Designing a nanobody against TorS

The target is TorS, a hybrid sensory histidine kinase from Escherichia coli; the sequence used here may be just one domain of it.

Target sequence: MAGIIYTTCLPLLDEIDIARASQDSEKIKRAAHQLKSSCSSLGMRIASQLCAQLEQQPLSAPLPHEEITRSVAALEAWLHKKDLNAI

The site consists of a helical stretch from P11 to S22, a loop from S60 to L63, and the helical residues H65 and E66. The binder is a nanobody of 122 residues.

Starting design: QVQLVESGGGVVQAGGSLRLSCAASGSTSNIRVMAWYRQAPGNVRRLVAAISRSGGRTNYEDSVRGRFTISRDNAENTVSLQMNSLKPEDTAIYYCNVFILINGELYQNESWGQGTQVTVSS

The two are predicted to dock like this:
Amino acid sequence: MAGIIYTTCLPLLDEIDIARASQDSEKIKRAAHQLKSSCSSLGMRIASQLCAQLEQQPLSAPLPHEEITRSVAALEAWLHKKDLNAI
Amino acid sequence: QVQLVESGGGVVQAGGSLRLSCAASGSTSNIRVMAWYRQAPGNVRRLVAAISRSGGRTNYEDSVRGRFTISRDNAENTVSLQMNSLKPEDTAIYYCNVFILINGELYQNESWGQGTQVTVSS
């Protein structure tokens, strides 16, 4: 689970950073679309909603970075505390 | 409140190379993107290249793609621009700047450095 998050979500945030700085709305839209799907699959509902907003308003919507970071950290901490095996 | 100091500019013949460097200081912890811009006489300042915090994502203006390489050193809060195969149209004052994440928004730092002059003679 954590490995998928790091290989999928965090690089997409980097793409959004670059695209937002370059005002490349189509690149933001595509990255946000992919990130929305990944967040939804991981049960990160608030982050998925932020990605959906960003997909629709790529140059003006709030960025999902802090919500995704918080969600990933919380999920990792929860899994380790419950002594759950890899999912 | 990030302060930026550019260096490495100079005069070079067409086809030559230069390496620019930029040091960021001050409130640097929330920097997400570091970027190079240039301003030719009579023109607006335009983006040349940008690099993500991890260094894994970059963007280049079409006219420099394949000739310029942006890189960053997060421990030193520096961004560099390796410029190869320089052309007279690359002549400009080069500036760096950064983008800072604040409360879900990405903001370009408001202050600019003095810039560094690059002059490419034919």

Numbering runs sequentially along each chain and follows no antibody scheme. Every structure and outcome here is computed, and nothing is measured in a laboratory. Substitutions are always in the binder, and each trial is compared with the running best, initially the starting design.

1. S54A and L106N are made together. In CDR2, S54 hydrogen-bonds to target D14; in CDR3, L106 packs against target D17 and R20. Does the pair strengthen binding? Prediction: no, binding gets weaker. A54 only grazes D14, while N106 hydrogen-bonds to D17 and rests on target L63. Losing either the serine's hydroxyl or the leucine's nonpolar packing could be responsible, and this trial cannot separate them.

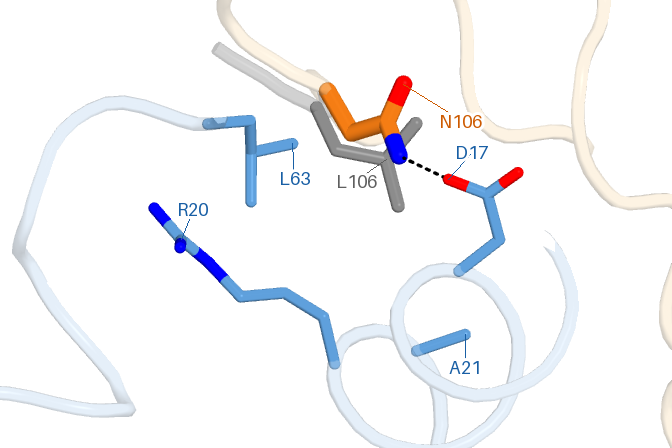
L106N beside target D17, R20, A21 and L63, with the old side chain gray, the new one orange and the target's residues blue. Throughout, dashed lines are the polar contacts of just the one model drawn; the text counts only contacts that most of the models share.

2. N59T changes a CDR2 residue that touches target I18 and hydrogen-bonds to target S22. Would this variant be a stronger or a weaker candidate? Prediction: neither; it seems equivalent. T59 keeps the I18 contact but loses the bond to S22, and binder G104 loses its backbone bond to target E66. The S22 bond appears dispensable, so the starting design stays.

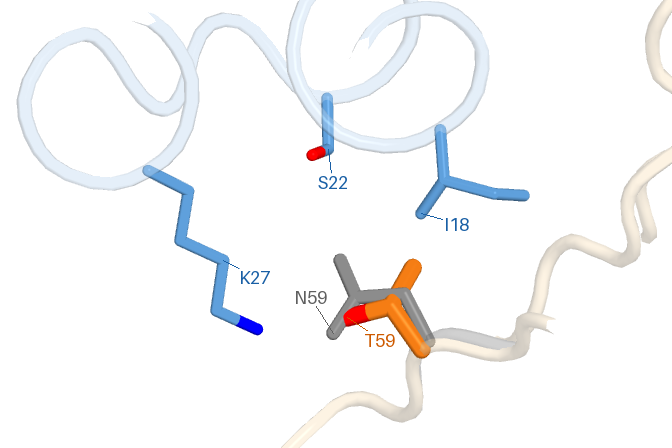
N59T with target I18, S22 and K27.

3. G104S adds a side chain to a CDR3 glycine whose backbone hydrogen-bonds to target L63 and E66. Would it make the binder better? Prediction: probably, yes. S104 keeps both bonds, adds another to E66 and packs against target P62. Elsewhere, binder S52 gains a hydrogen bond to target D14 and binder L106 reaches target A21, while binder R32 loses its salt bridge to D14. The small hydroxyl side chain likely helps fasten CDR3 to the target. G104S is carried into the running best.

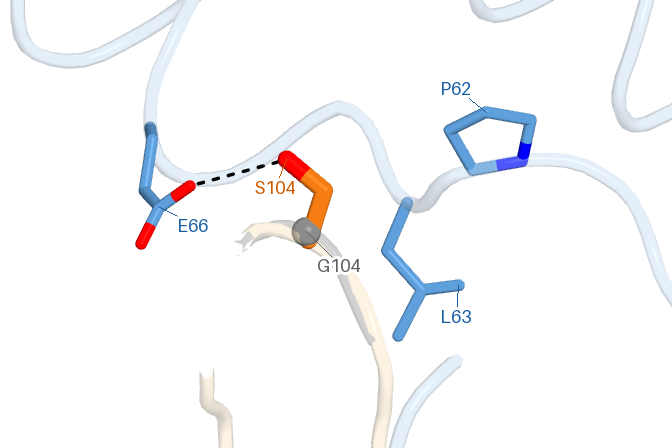
G104S with target P62, L63 and E66.

4. R57K replaces a CDR2 arginine that lies against target D14 and E15 and forms a salt bridge with E15. Is this a favourable change for binding? Prediction: neutral, neither favourable nor harmful. K57 touches target P11, D14 and E15 without the salt bridge, which suggests that packing matters more here than charge pairing. The substitution is not kept.

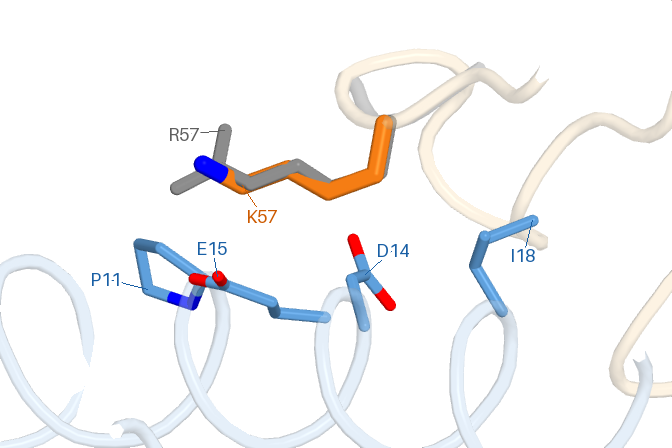
R57K with target P11, D14, E15 and I18.

5. G56D and E105G come together. G56 in CDR2 only brushes target D14, and E105 in CDR3 forms a salt bridge with target R20. If both were made, would binding suffer? Prediction: no, it would hold steady. D56 finds no lasting contact, and G105 just skims target L63. The R20 salt bridge seems expendable, although shifts elsewhere, including binder R32 regaining its bridge to D14, may mask a cost. Neither substitution is kept.

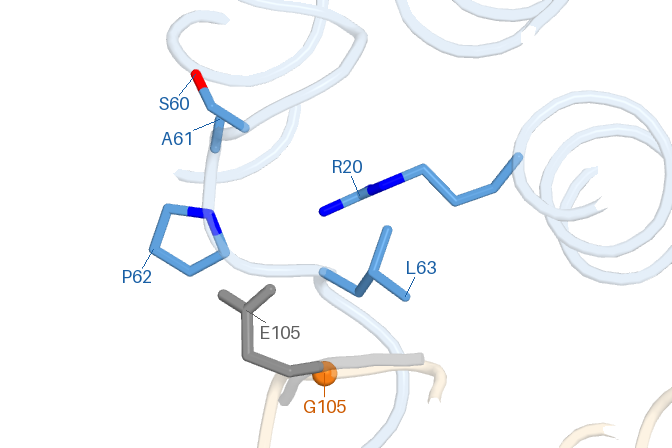
E105G with target R20 and the loop from S60 to L63.

6. R32N is paired with S52D. R32 in CDR1 packs against target D17 and forms a salt bridge with it; S52 in CDR2 hydrogen-bonds to target D14 and lies against D14 and I18. Does the pair leave binding intact? Prediction: no, it impairs binding severely. The variant cannot be placed reliably on the target, so its contacts are unknown. Removing a positive charge and adding a negative one beside an acidic helix plausibly causes repulsion.

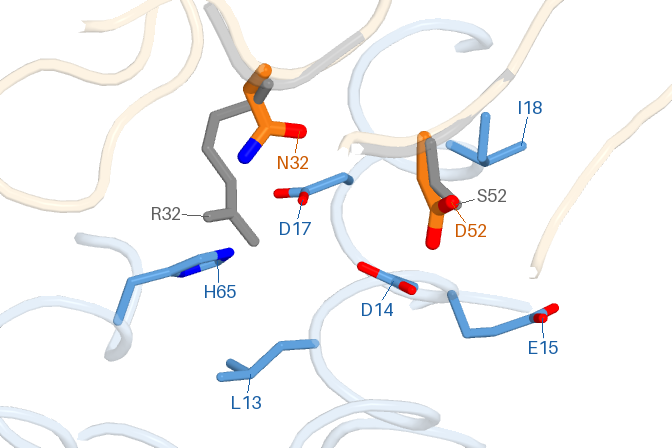
R32N and S52D laid onto the earlier design's pose, with target L13, D14, E15, D17, I18 and H65.

7. N59V and L101P are combined. In the running best, N59 hydrogen-bonds to target S22, and L101 in CDR3 packs against target L63 and H65. Does the pair strengthen binding? Prediction: no, binding stays about the same. V59 rests on target I18 and S22, while P101 makes no stable contact. Binder R32 now touches H65, perhaps making up for the missing leucine, and binder V33 loses its contacts with target I18 and A21. The running best is unchanged.

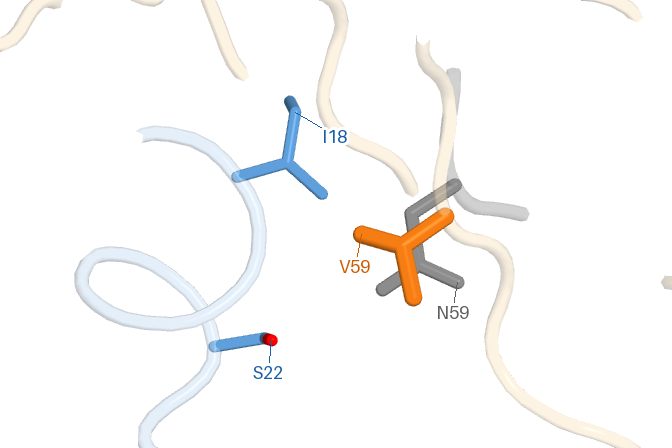
N59V with target I18 and S22.

8. S104L replaces the serine that touches target P62, bonds to the backbone of target L63 and hydrogen-bonds to target E66 through both backbone and side chain. Would this variant be a stronger or a weaker candidate? Prediction: weaker, it seems. L104 keeps the P62 and L63 contacts but loses the bonds to E66. The likely problem is that leucine gives up those bonds without reaching any new partner.

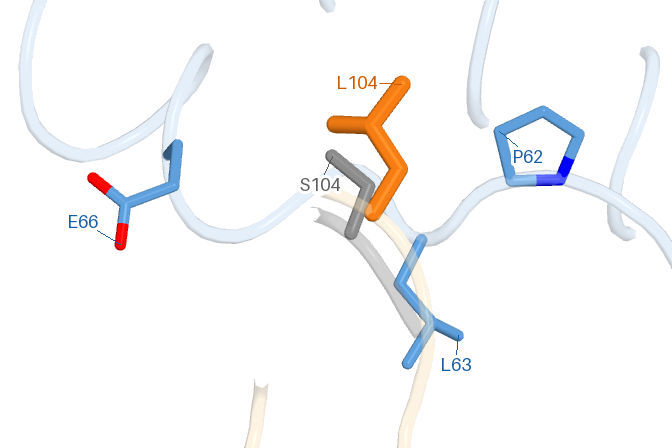
S104L with target P62, L63 and E66.

9. R32N is made alone, at the arginine that packs against target D17 and pairs with its charge. Would it make the binder better? Prediction: probably not; it looks worse. N32 still hydrogen-bonds to D17, but a neutral amide seems a poor stand-in for a positive charge on this acidic surface. The drop is smaller than in trial 6, suggesting that S52D adds harm there.

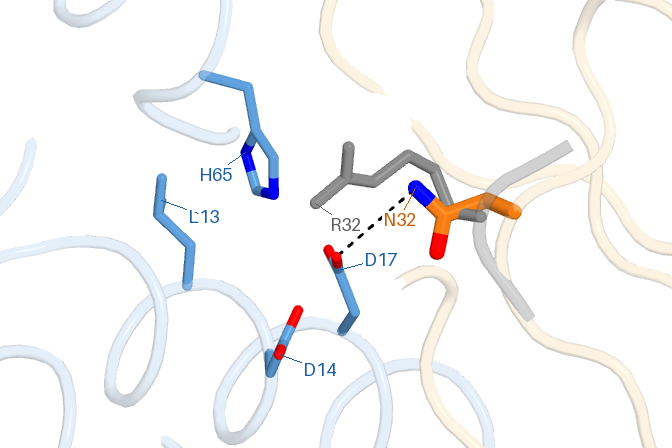
R32N with target L13, D14, D17 and H65.

10. F99E changes a CDR3 phenylalanine that packs against target A21. Is this a favourable change for binding? Prediction: no, strongly unfavourable. E99 still touches A21, but binder V33 and L106 both lose contact with it. The aromatic ring probably organizes a nonpolar cluster around the alanine, where a carboxylate would be costly to bury.

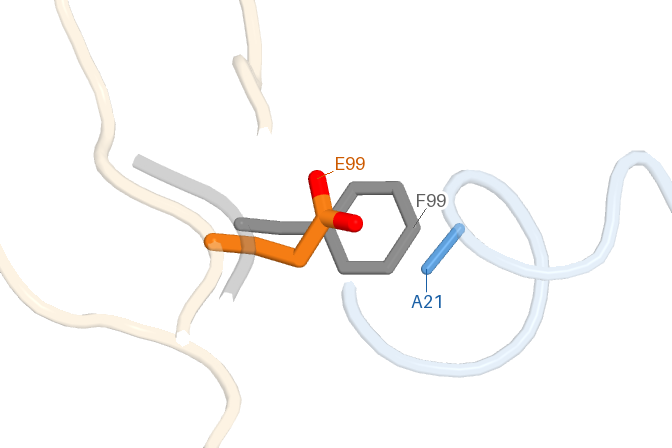
F99E with target A21.

11. L106N is made alone, at a leucine that now lies against target D17, R20 and A21. If it were made, would binding suffer? Prediction: yes, binding would suffer. As in trial 1, N106 hydrogen-bonds to D17 and touches target L63, which apparently does not repay the lost nonpolar packing along the helix. L106N could therefore account for that earlier outcome, leaving the effect of S54A unknown.

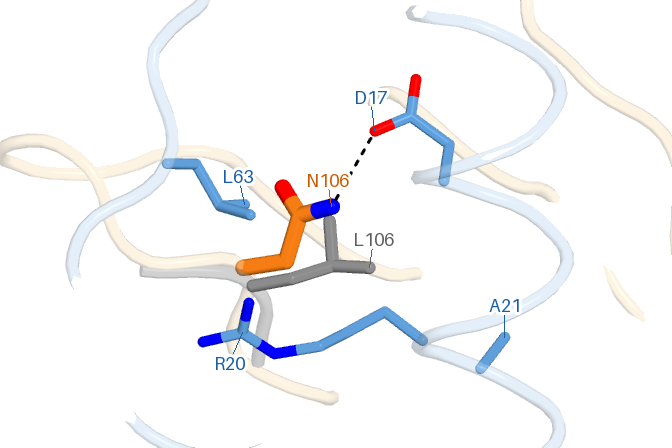
L106N with target D17, R20, A21 and L63.

12. L101V and N103R both alter CDR3. L101 packs against target L63 and H65, and N103 has only glancing contact with target E66. Does the pair leave binding intact? Prediction: no, it impairs binding. Neither new residue holds a steady contact, and binder S104 slips off target P62. Since trial 7 loses the L101 contacts without a net penalty, their loss alone is a doubtful explanation. A disturbed loop is possible, but neither substitution can be singled out.

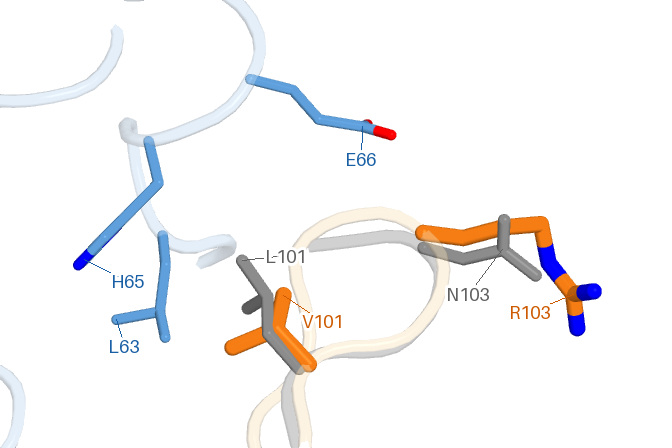
L101V and N103R with target L63, H65 and E66.

13. S104M returns to the serine that contacts target P62, L63 and E66. Does it strengthen binding? Prediction: no, binding stays about the same. Like leucine, methionine keeps the P62 contact and the L63 backbone bond while losing the bonds to E66. Its longer, flexible side chain also reaches target L50, which may offset that loss. Serine stays in the running best.

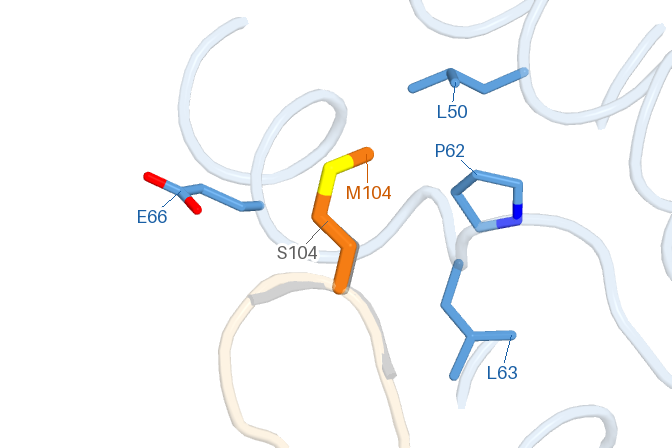
S104M with target L50, P62, L63 and E66.

14. N59Q lengthens the side chain that hydrogen-bonds to target S22. Would this variant be a stronger or a weaker candidate? Prediction: neither; it seems equivalent. Q59 keeps that bond and touches target I18, while binder S52 loses its bond to target D14. Taken with threonine and valine, the result suggests a tolerant position, and N59 is retained.

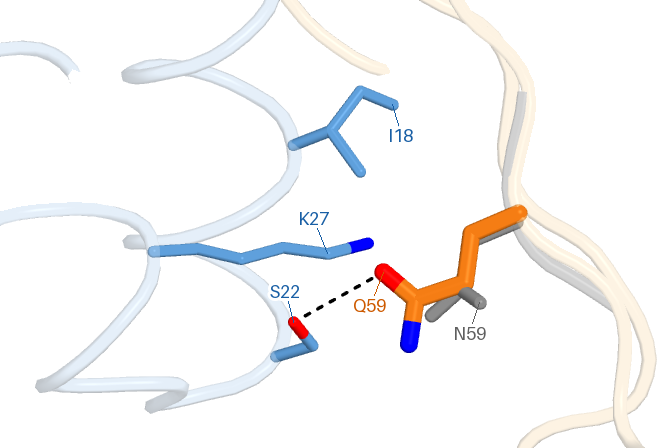
N59Q with target I18, S22 and K27.

15. R32F and L106F introduce two aromatic rings. R32 forms its salt bridge with target D17, and L106 packs against target D17, R20 and A21. Would the pair make the binder better? Prediction: probably not; it looks worse. F32 lies against target H65, and F106 against target R20, A21 and L63. Neither touches D17, and binder E105 loses its salt bridge to R20. Abandoning D17 is a plausible cause, in line with trial 9, though the two substitutions are not tested separately.

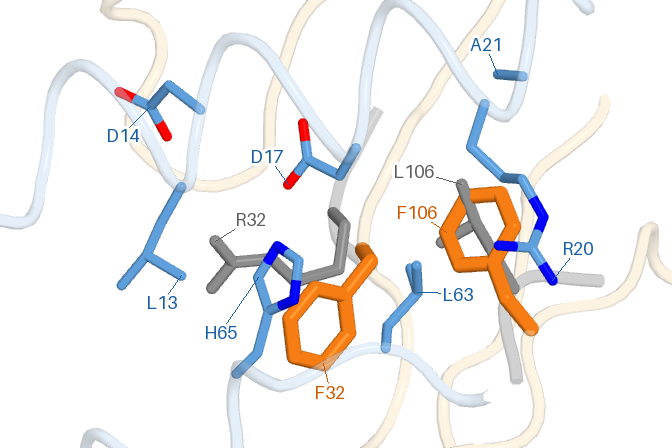
L106F and R32F with target L13, D14, D17, R20, A21, L63 and H65.

16. R57I and E105Q each replace a charged residue. R57 lies against target D14 and E15, forming a salt bridge with E15, and E105 forms one with target R20. Is this a favourable change for binding? Prediction: yes, favourable. I57 keeps touching D14 and E15 and also reaches target I18. Q105 hydrogen-bonds to R20 and to the backbone of target S60, and binder R32 regains its bridge to D14. Added nonpolar packing and an amide that can both donate and accept hydrogen bonds may outweigh the two lost bridges, though the credit cannot be divided. Both substitutions are carried forward.

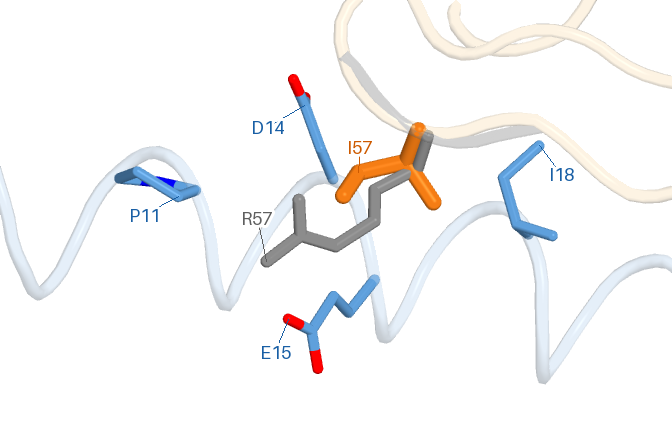
R57I with target P11, D14, E15 and I18.

The best design overall carries R57I, G104S and E105Q. It is predicted to bind far better than the starting design, with moderate confidence in the modelled interface.

Final design: QVQLVESGGGVVQAGGSLRLSCAASGSTSNIRVMAWYRQAPGNVRRLVAAISRSGGITNYEDSVRGRFTISRDNAENTVSLQMNSLKPEDTAIYYCNVFILINSQLYQNESWGQGTQVTVSS

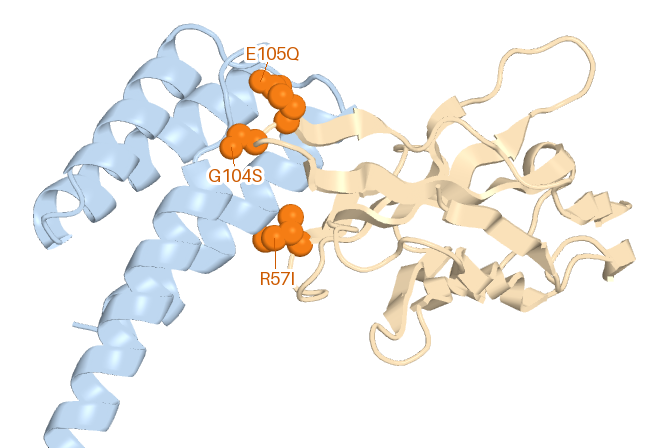
The whole final complex, with the target pale blue, the binder pale orange and the side chains that differ from the start as orange spheres.

Against TorS, the predictions favor a positive charge at binder position 32, facing target D14 and D17, and nonpolar side chains around target A21, especially binder F99 and L106. They favor serine at binder 104, which bonds to target E66 while its backbone pairs with target L63; methionine is roughly equivalent. Isoleucine at binder 57 and glutamine at 105 are favored as a pair, and the original salt bridges at those positions appear unnecessary. Binder S52 and S54 offer hydroxyls to target D14, though neither is tested alone, and position 59 accepts several side chains.

The predictions argue most strongly against glutamate at binder 99 and against combining asparagine at 32 with aspartate at 52. They also disfavor asparagine at either 32 or 106, leucine at 104, phenylalanines at both 32 and 106, and valine at 101 together with arginine at 103.